# Mutating a nanobody against a filamentous hemagglutinin family protein

The target was a filamentous hemagglutinin family N-terminal domain-containing protein from Actinomycetes.

Target sequence: MFAPVDSAFAKIDAATIEKLKTDDALLTKILTYHVVPGQISPDKIAGDQKSVQTGTVKVTGSGNVIKVNDANVICGGVKTANATVYLIDSVLMPA

Starting nanobody, numbered sequentially: DVQLVESGGGSVQAGGSLRLSCAASGKTFSSYIMGWFRQAPGKEREGVAAGNTYLDLLYYADSVKGRFTVSLDNAENTVYLQMNSLKPEDTALYYCAAVAYLAKNYLNPEEYNYWGQGTQVTVSS

A model of the two together, with the target as the first chain:
């Protein structure tokens, strides 16, 4: 799962925010694009990953420099009961 | 990665019209927010118009509102800029740009990751 941090949400323009507040289908597509099925460890996350939204998310780099599409991973591989979470600095556009 | 190629530039008299095209290749076109930018000699690159069919939102600089129209054709992977009522001050090198994440200001060139080579528009008085 790729989770945008608070500063990533602050980078969204006002018109888009208002549209997301009123368009549940669009919001759902954006949110589910951030979800990849399974718990994928940092050593296996690189490559093309298929999101729950069905679009492909491209993970590049390794170690301390990982990108998801063009967004930077700030903190990766945080395990929870249901997900491995990768913190990102931008909200991704669905493919 | 996406590659962007602008076309449709040229010379026109004031009051005329031109239609710029930006063909995108590579990744899925619909995942990008597309922007048009321009740079006149001795000036900074400035945002002109932007849009994305996924968001169904369009953005225009105040200086071009009512004269320029951005449109997108997902089937052709192309974004267009229809420029009407052209003025000499519209003379510039026009660039197409793309970004694959949500941004604060789509008329800010710093938000964009991919750039075309530009197409020249010259408006004579």
């Amino acid at each position: 799962m790729f989770a945008p941090v608070d500063s990533a949400f602050a980078k969204i323009d006002a018109a888009t925010i208002e549209k997301l507040k009123t368009d549940d289908a669009l919001l759902t597509k954006i949110l589910t694009y951030h979800v990849v099925p399974g718990q994928i460890s940092p050593d296996k996350i690189a490559g093309d990953q298929k999101s729950v939204q069905t679009g492909t998310v491209k993970v590049t780099g390794s170690g301390n420099v990982i990108k998801v599409n063009d967004a930077n991973v700030i903190c990766g591989g945080v395990k929870t009961a249901n997900a491995t979470v990768y913190l990102i600095d931008s909200v991704l556009m669905p493919a | 990665d996406v590659q962007l190629v602008e076309s449709g530039g040229g010379s026109v008299q004031a009051g005329g019209s031109l239609r710029l095209s930006c063909a995108a290749s590579g990744k899925t076109f619909s995942s990008y927010i597309m922007g048009w930018f321009r740079q006149a000699p001795g000036k900074e690159r400035e945002g002109v118009a932007a849009g994305n069919t996924y968001l169904d939102l369009l953005y225009y600089a105040d200086s071009v509102k009512g004269r320029f129209t951005v449109s997108l054709d997902n089937a052709e992977n192309t974004v267009y800029l229809q420029m009407n009522s052209l003025k000499p001050e519209d003379t510039a090198l026009y660039y197409c740009a793309a970004v694959a994440y949500l941004a604060k200001n789509y008329l800010n060139p710093e938000e964009y990751n991919y750039w075309g080579q530009g197409t020249q528009v010259t408006v004579s008085s």

All structures and binding outcomes here were predicted, not measured.

## Mutant 1: Y54->T/Y114->H

Y54->T/Y114->H was predicted to strengthen binding. In CDR2, tyrosine 54 had lain against target L26, K29, M93 and P94, whereas the smaller threonine reached only M93. In CDR3, H114 preserved the hydrogen bond to target D70, and the binder's A100 backbone gained one to that aspartate. Neither replacement could be credited alone, and both went into the running best.

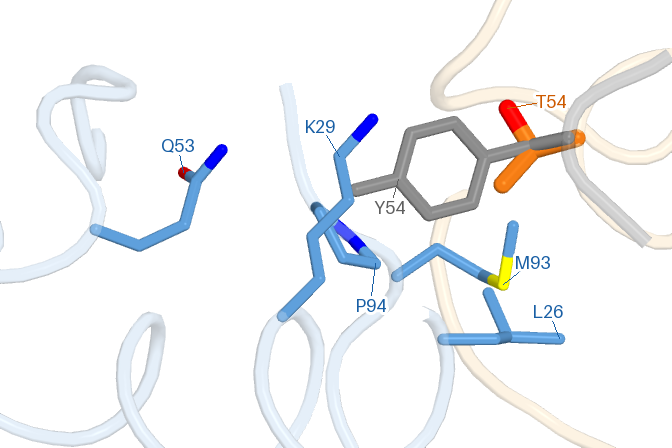
Y54->T near target L26, K29, M93 and P94, with the old side chain gray, the new one orange and target residues blue. The close-ups each come from a single predicted structure, whose polar contacts are dashed; only those that persist from model to model count as bonds in the text.

## Mutant 2: L55->E

With L55->E, predicted affinity was far lower. The CDR2 leucine had rested on target T16 and M93, with its backbone hydrogen-bonded to K19. The mutant could not be placed reliably, perhaps because a charged carboxylate suited this partly greasy patch poorly, even with a lysine nearby.

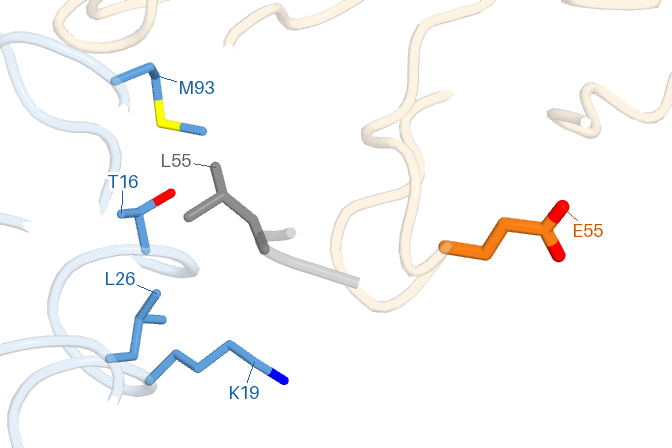
L55->E laid onto the earlier pose, beside target T16, K19, L26 and M93.

## Mutant 3: K27->S

K27->S scored above the running best and was carried forward. The CDR1 lysine had formed a salt bridge with target D48, while serine made no lasting contact. The contacts did not explain the gain, though exposed salt bridges often contribute little.

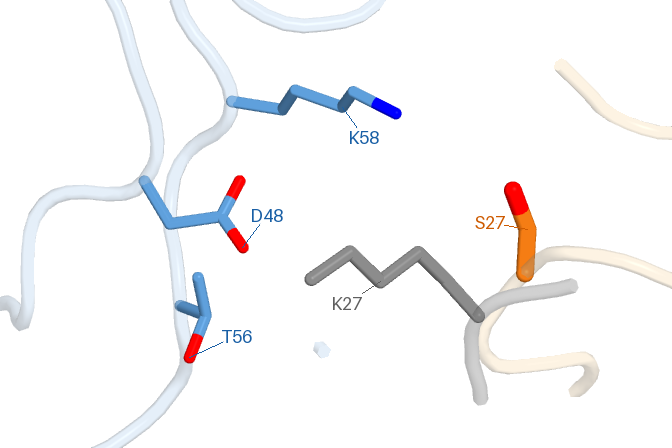
K27->S near target D48, T56 and K58.

## Mutant 4: T54->I/L55->Q

T54->I/L55->Q was predicted to weaken binding sharply. Both original CDR2 residues had touched target M93, and the mutant had no dependable pose. As with glutamate, a polar group at binder position 55 may have cost hydrophobic contact, but isoleucine could also have contributed.

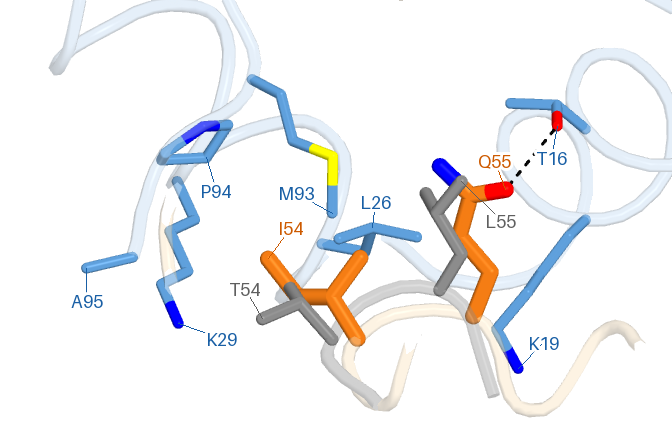
T54->I/L55->Q near target K19, L26, M93 and P94.

## Mutant 5: Y101->H

Y101->H scored about level with the running best, which stayed unchanged. Histidine lay against target D70 and S90 as the CDR3 tyrosine had, suggesting that another flat ring could serve. Among backbone hydrogen bonds, binder A103 gained one with target K11 while binder A100 lost its bond with target M93.

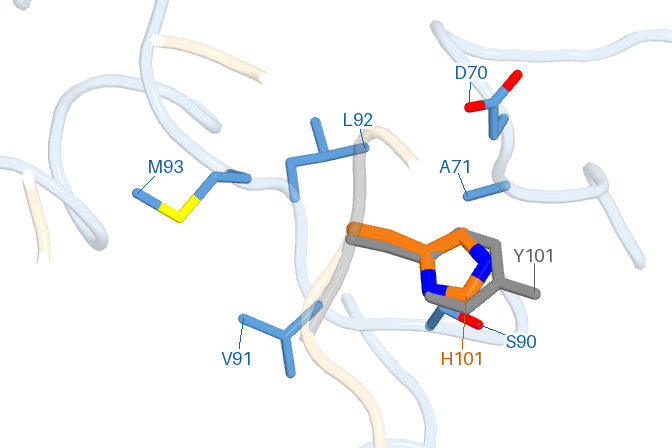
Y101->H beside target D70, A71 and S90.

## Mutant 6: A103->V/N113->R

Predicted affinity was lower for A103->V/N113->R. In CDR3, valine kept the backbone hydrogen bond with target D13, and arginine touched target D70 without forming a salt bridge. Binder Y59 lost its packing on target D13 and its hydrogen bond to T16. The branched valine may have nudged the loops, although the two replacements were not separated.

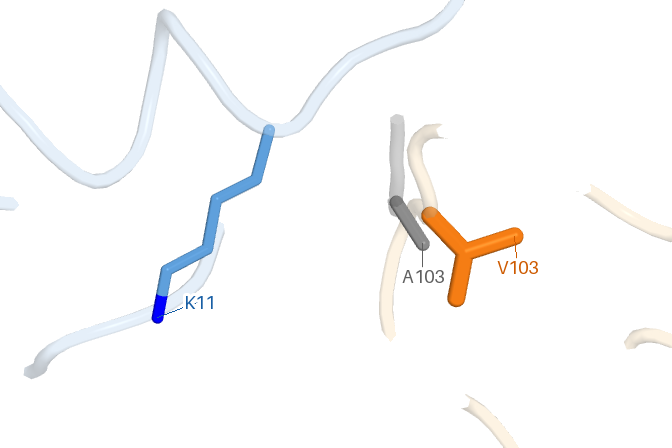
A103->V beside target K11.

## Mutant 7: Y32->L/A103->E

Y32->L/A103->E scored far below the running best, and no convincing complex emerged. Y32 in CDR1 had only grazed target D70, whereas A103 had paired its backbone with target D13. Extra bulk and negative charge near that aspartate were plausible culprits, but the leucine could not be excluded.

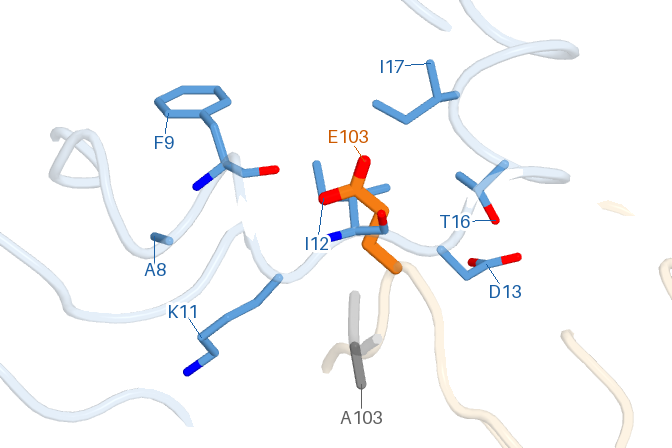
A103->E laid onto the earlier pose, near target K11, I12 and D13.

## Mutant 8: L102->R/K104->T

For L102->R/K104->T, predicted binding was much weaker and the pose uncertain. The CDR3 leucine had nestled among target I12, T16, V91 and M93, pairing backbones with V91, while binder K104 had packed and paired backbones with target K11. Putting a charge into the leucine's largely hydrophobic site was probably costly, whatever threonine did.

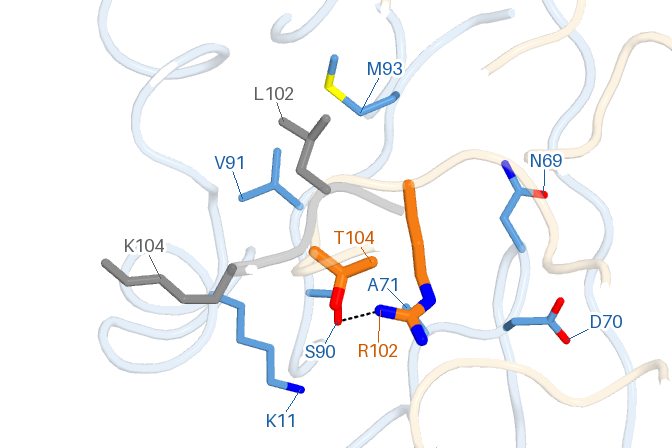
L102->R/K104->T near target K11, V91 and M93.

## Mutant 9: S30->V/T54->Y

S30->V/T54->Y was predicted to strengthen binding and became the running best. Serine in CDR1 had only brushed the target's tail, M93 to A95, while valine settled against target N69. The restored tyrosine met target A95 instead of its original partners.

Binder S27 now contacted target K58, and binder L55 added packing on target K19 and L26, although binder I33 lost target M93. The gain may have come from this reseating of both loops, and could not be assigned to either replacement.

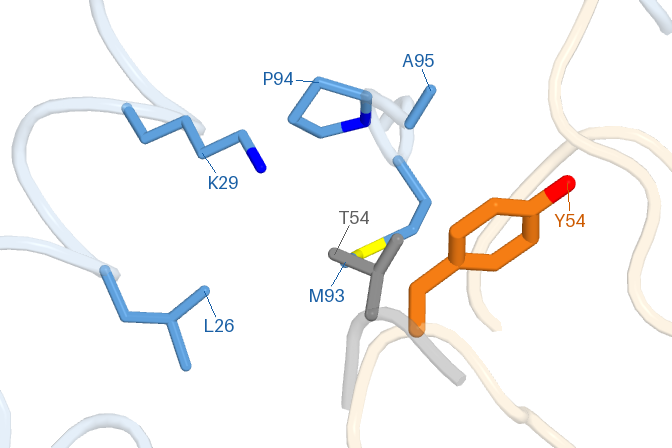
T54->Y near target L26, M93, P94 and A95.

## Mutant 10: V30->R/Y101->R

V30->R/Y101->R scored below the running best. R30 left target N69 and barely reached the tail. R101 stayed on target D70 and S90 but lost A71, and gained no salt bridge. Binder S27 also parted from target K58, while Y54 moved back toward target L26, K29 and P94, so the previous rearrangement appeared partly undone.

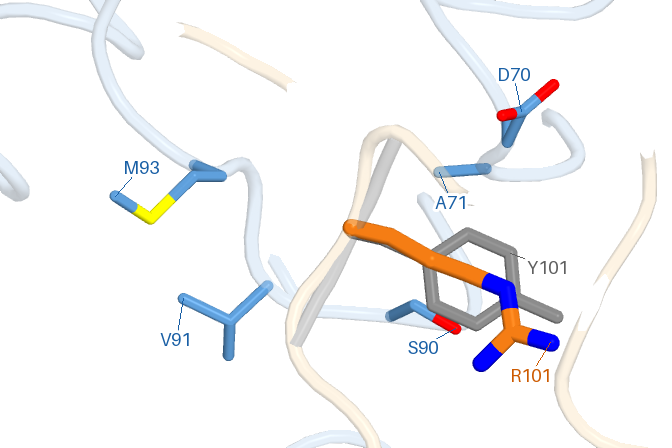
Y101->R beside target D70, A71 and S90.

## Mutant 11: L102->V/Y106->H

Predicted affinity fell steeply with L102->V/Y106->H, and the binder's placement became unreliable. Valine was still hydrophobic but perhaps too short to span target I12, T16, V91 and M93. Histidine also shrank the CDR3 ring that had covered target D13, so either replacement could have been responsible.

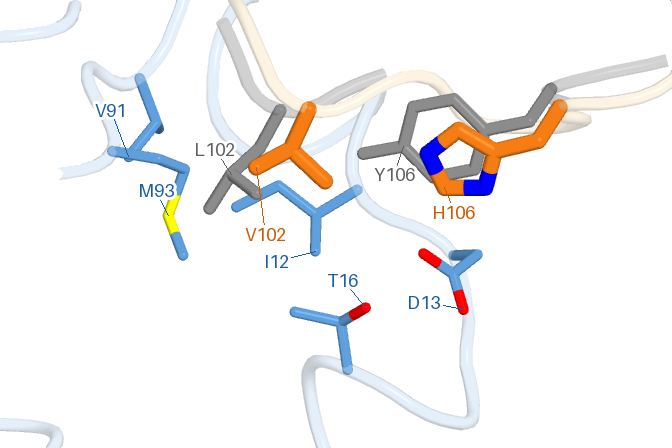
L102->V/Y106->H near target I12, D13, T16, V91 and M93.

## Mutant 12: S27->Q/V30->Y

S27->Q/V30->Y was predicted to weaken binding greatly. Glutamine lost serine's hydrogen bond and packing with target K58, although Y30 still touched target N69. Binder S31, L55 and L57 came away from target A95, M93 and T16, respectively. The bulkier CDR1 side chains may have displaced the neighboring loop too.

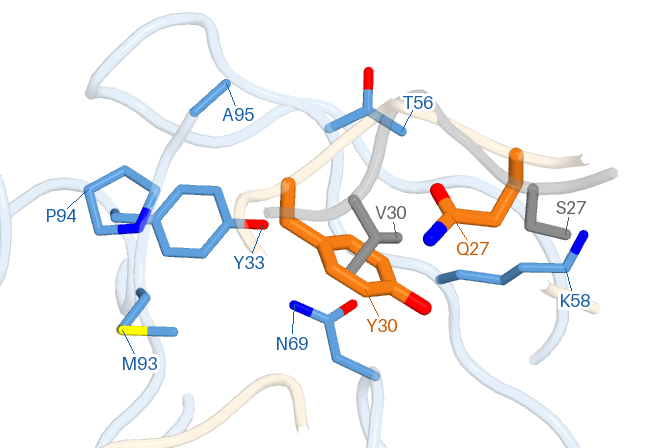
S27->Q/V30->Y near target K58, N69 and A95.

## Mutant 13: Y101->M

Y101->M scored far below the running best and yielded no trustworthy pose. Tyrosine had covered target D70, A71 and S90. Since histidine had been tolerated earlier, this site seemed to prefer a flat ring to a flexible hydrophobic chain.

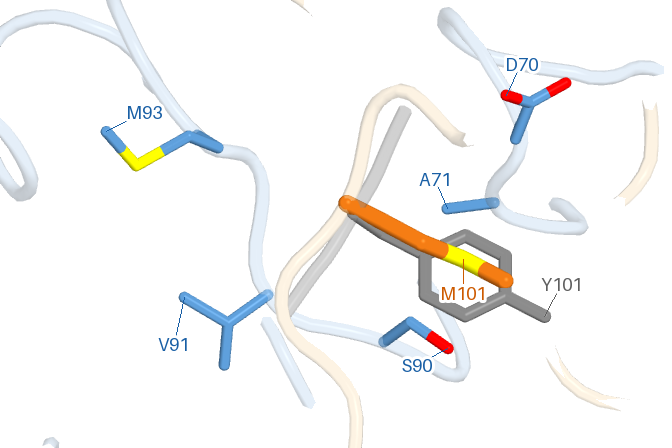
Y101->M near target D70, A71 and S90.

## Mutant 14: Y59->F/Y106->F

With Y59->F/Y106->F, predicted affinity was much lower and the binding mode unresolved. Both tyrosines had flanked target D13, with Y59 in CDR2 hydrogen-bonding to it. Phenylalanine kept the rings but removed their hydroxyls, suggesting that at least one was needed beside this carboxylate.

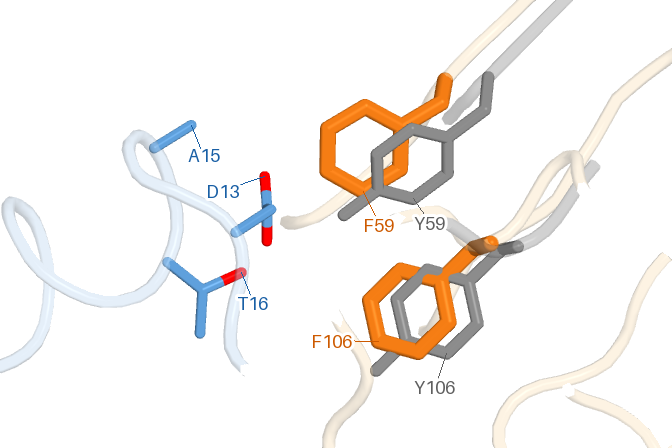
Y59->F/Y106->F near target D13, A15 and T16.

## Mutant 15: A103->Q

A103->Q was predicted to weaken binding substantially. The backbone hydrogen bond with target D13 survived, but binder Y59 no longer packed on that aspartate, as in the valine mutant. This single replacement suggested little room for a larger side chain, though the contact change was small for such a drop.

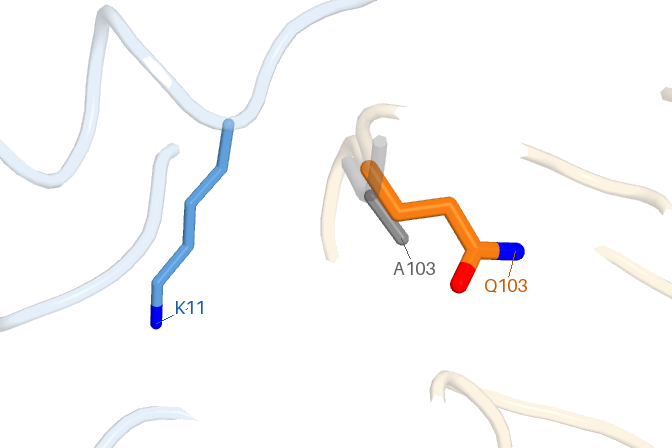
A103->Q beside target K11.

## Mutant 16: A103->N

A103->N scored far below the running best. Asparagine lost the backbone hydrogen bond with target D13 and only skimmed K11 to D13. Binder Y106 gained a hydrogen bond to that aspartate, but Y59 lost its packing there. Even modest extra bulk seemed to disturb the fit.

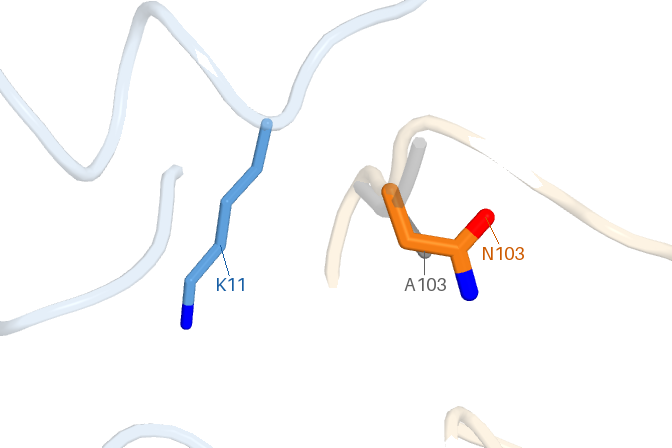
A103->N beside target K11.

## Mutant 17: L55->F/A103->Y

Predicted affinity was far lower for L55->F/A103->Y, with no credible pose. Leucine had fitted among target T16, K19, L26 and M93, where a rigid ring may have been awkward. The other replacements of binder A103 suggested that tyrosine alone could have caused the drop, leaving phenylalanine's effect unknown.

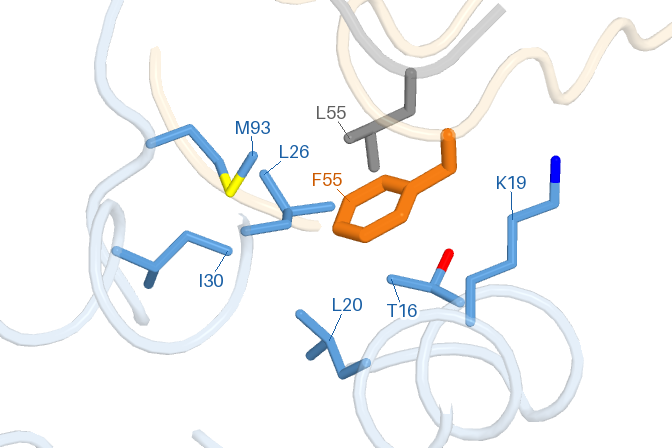
L55->F near target T16, K19, L26 and M93.

## The best design and what the target wants

Mutant 9 was the best overall and scored far above the start, with a moderately confident predicted interface. It carried K27->S/S30->V/Y114->H, position 54 having returned to tyrosine.

Final sequence: DVQLVESGGGSVQAGGSLRLSCAASGSTFVSYIMGWFRQAPGKEREGVAAGNTYLDLLYYADSVKGRFTVSLDNAENTVYLQMNSLKPEDTALYYCAAVAYLAKNYLNPEEYNHWGQGTQVTVSS

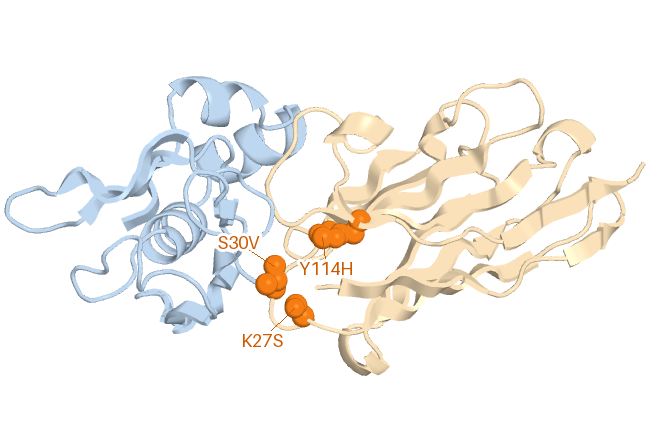
The final complex, with the target pale blue, the binder pale orange and side chains differing from the start as orange spheres.

The predictions favored a CDR3 that paired its backbone with target K11, D13 and V91, with leucine at binder position 102 filling the hydrophobic site and a small alanine at 103. Near target D70, they favored a ring at binder position 101, tyrosine or histidine, and a hydrogen-bonding residue such as histidine at 114.

Binder L55 suited the patch around target L26 and M93, while Y59 and Y106 together suited target D13. In CDR1, compact S27 and V30 were favored against target K58 and N69. Binder position 54 appeared more forgiving, accommodating tyrosine or threonine.

The predictions argued most clearly against enlarging binder A103, putting glutamate at 55, putting methionine at 101 or removing both tyrosine hydroxyls beside target D13. Paired replacements also cautioned against a charged or shorter residue at binder position 102 and against bulk at 27 and 30.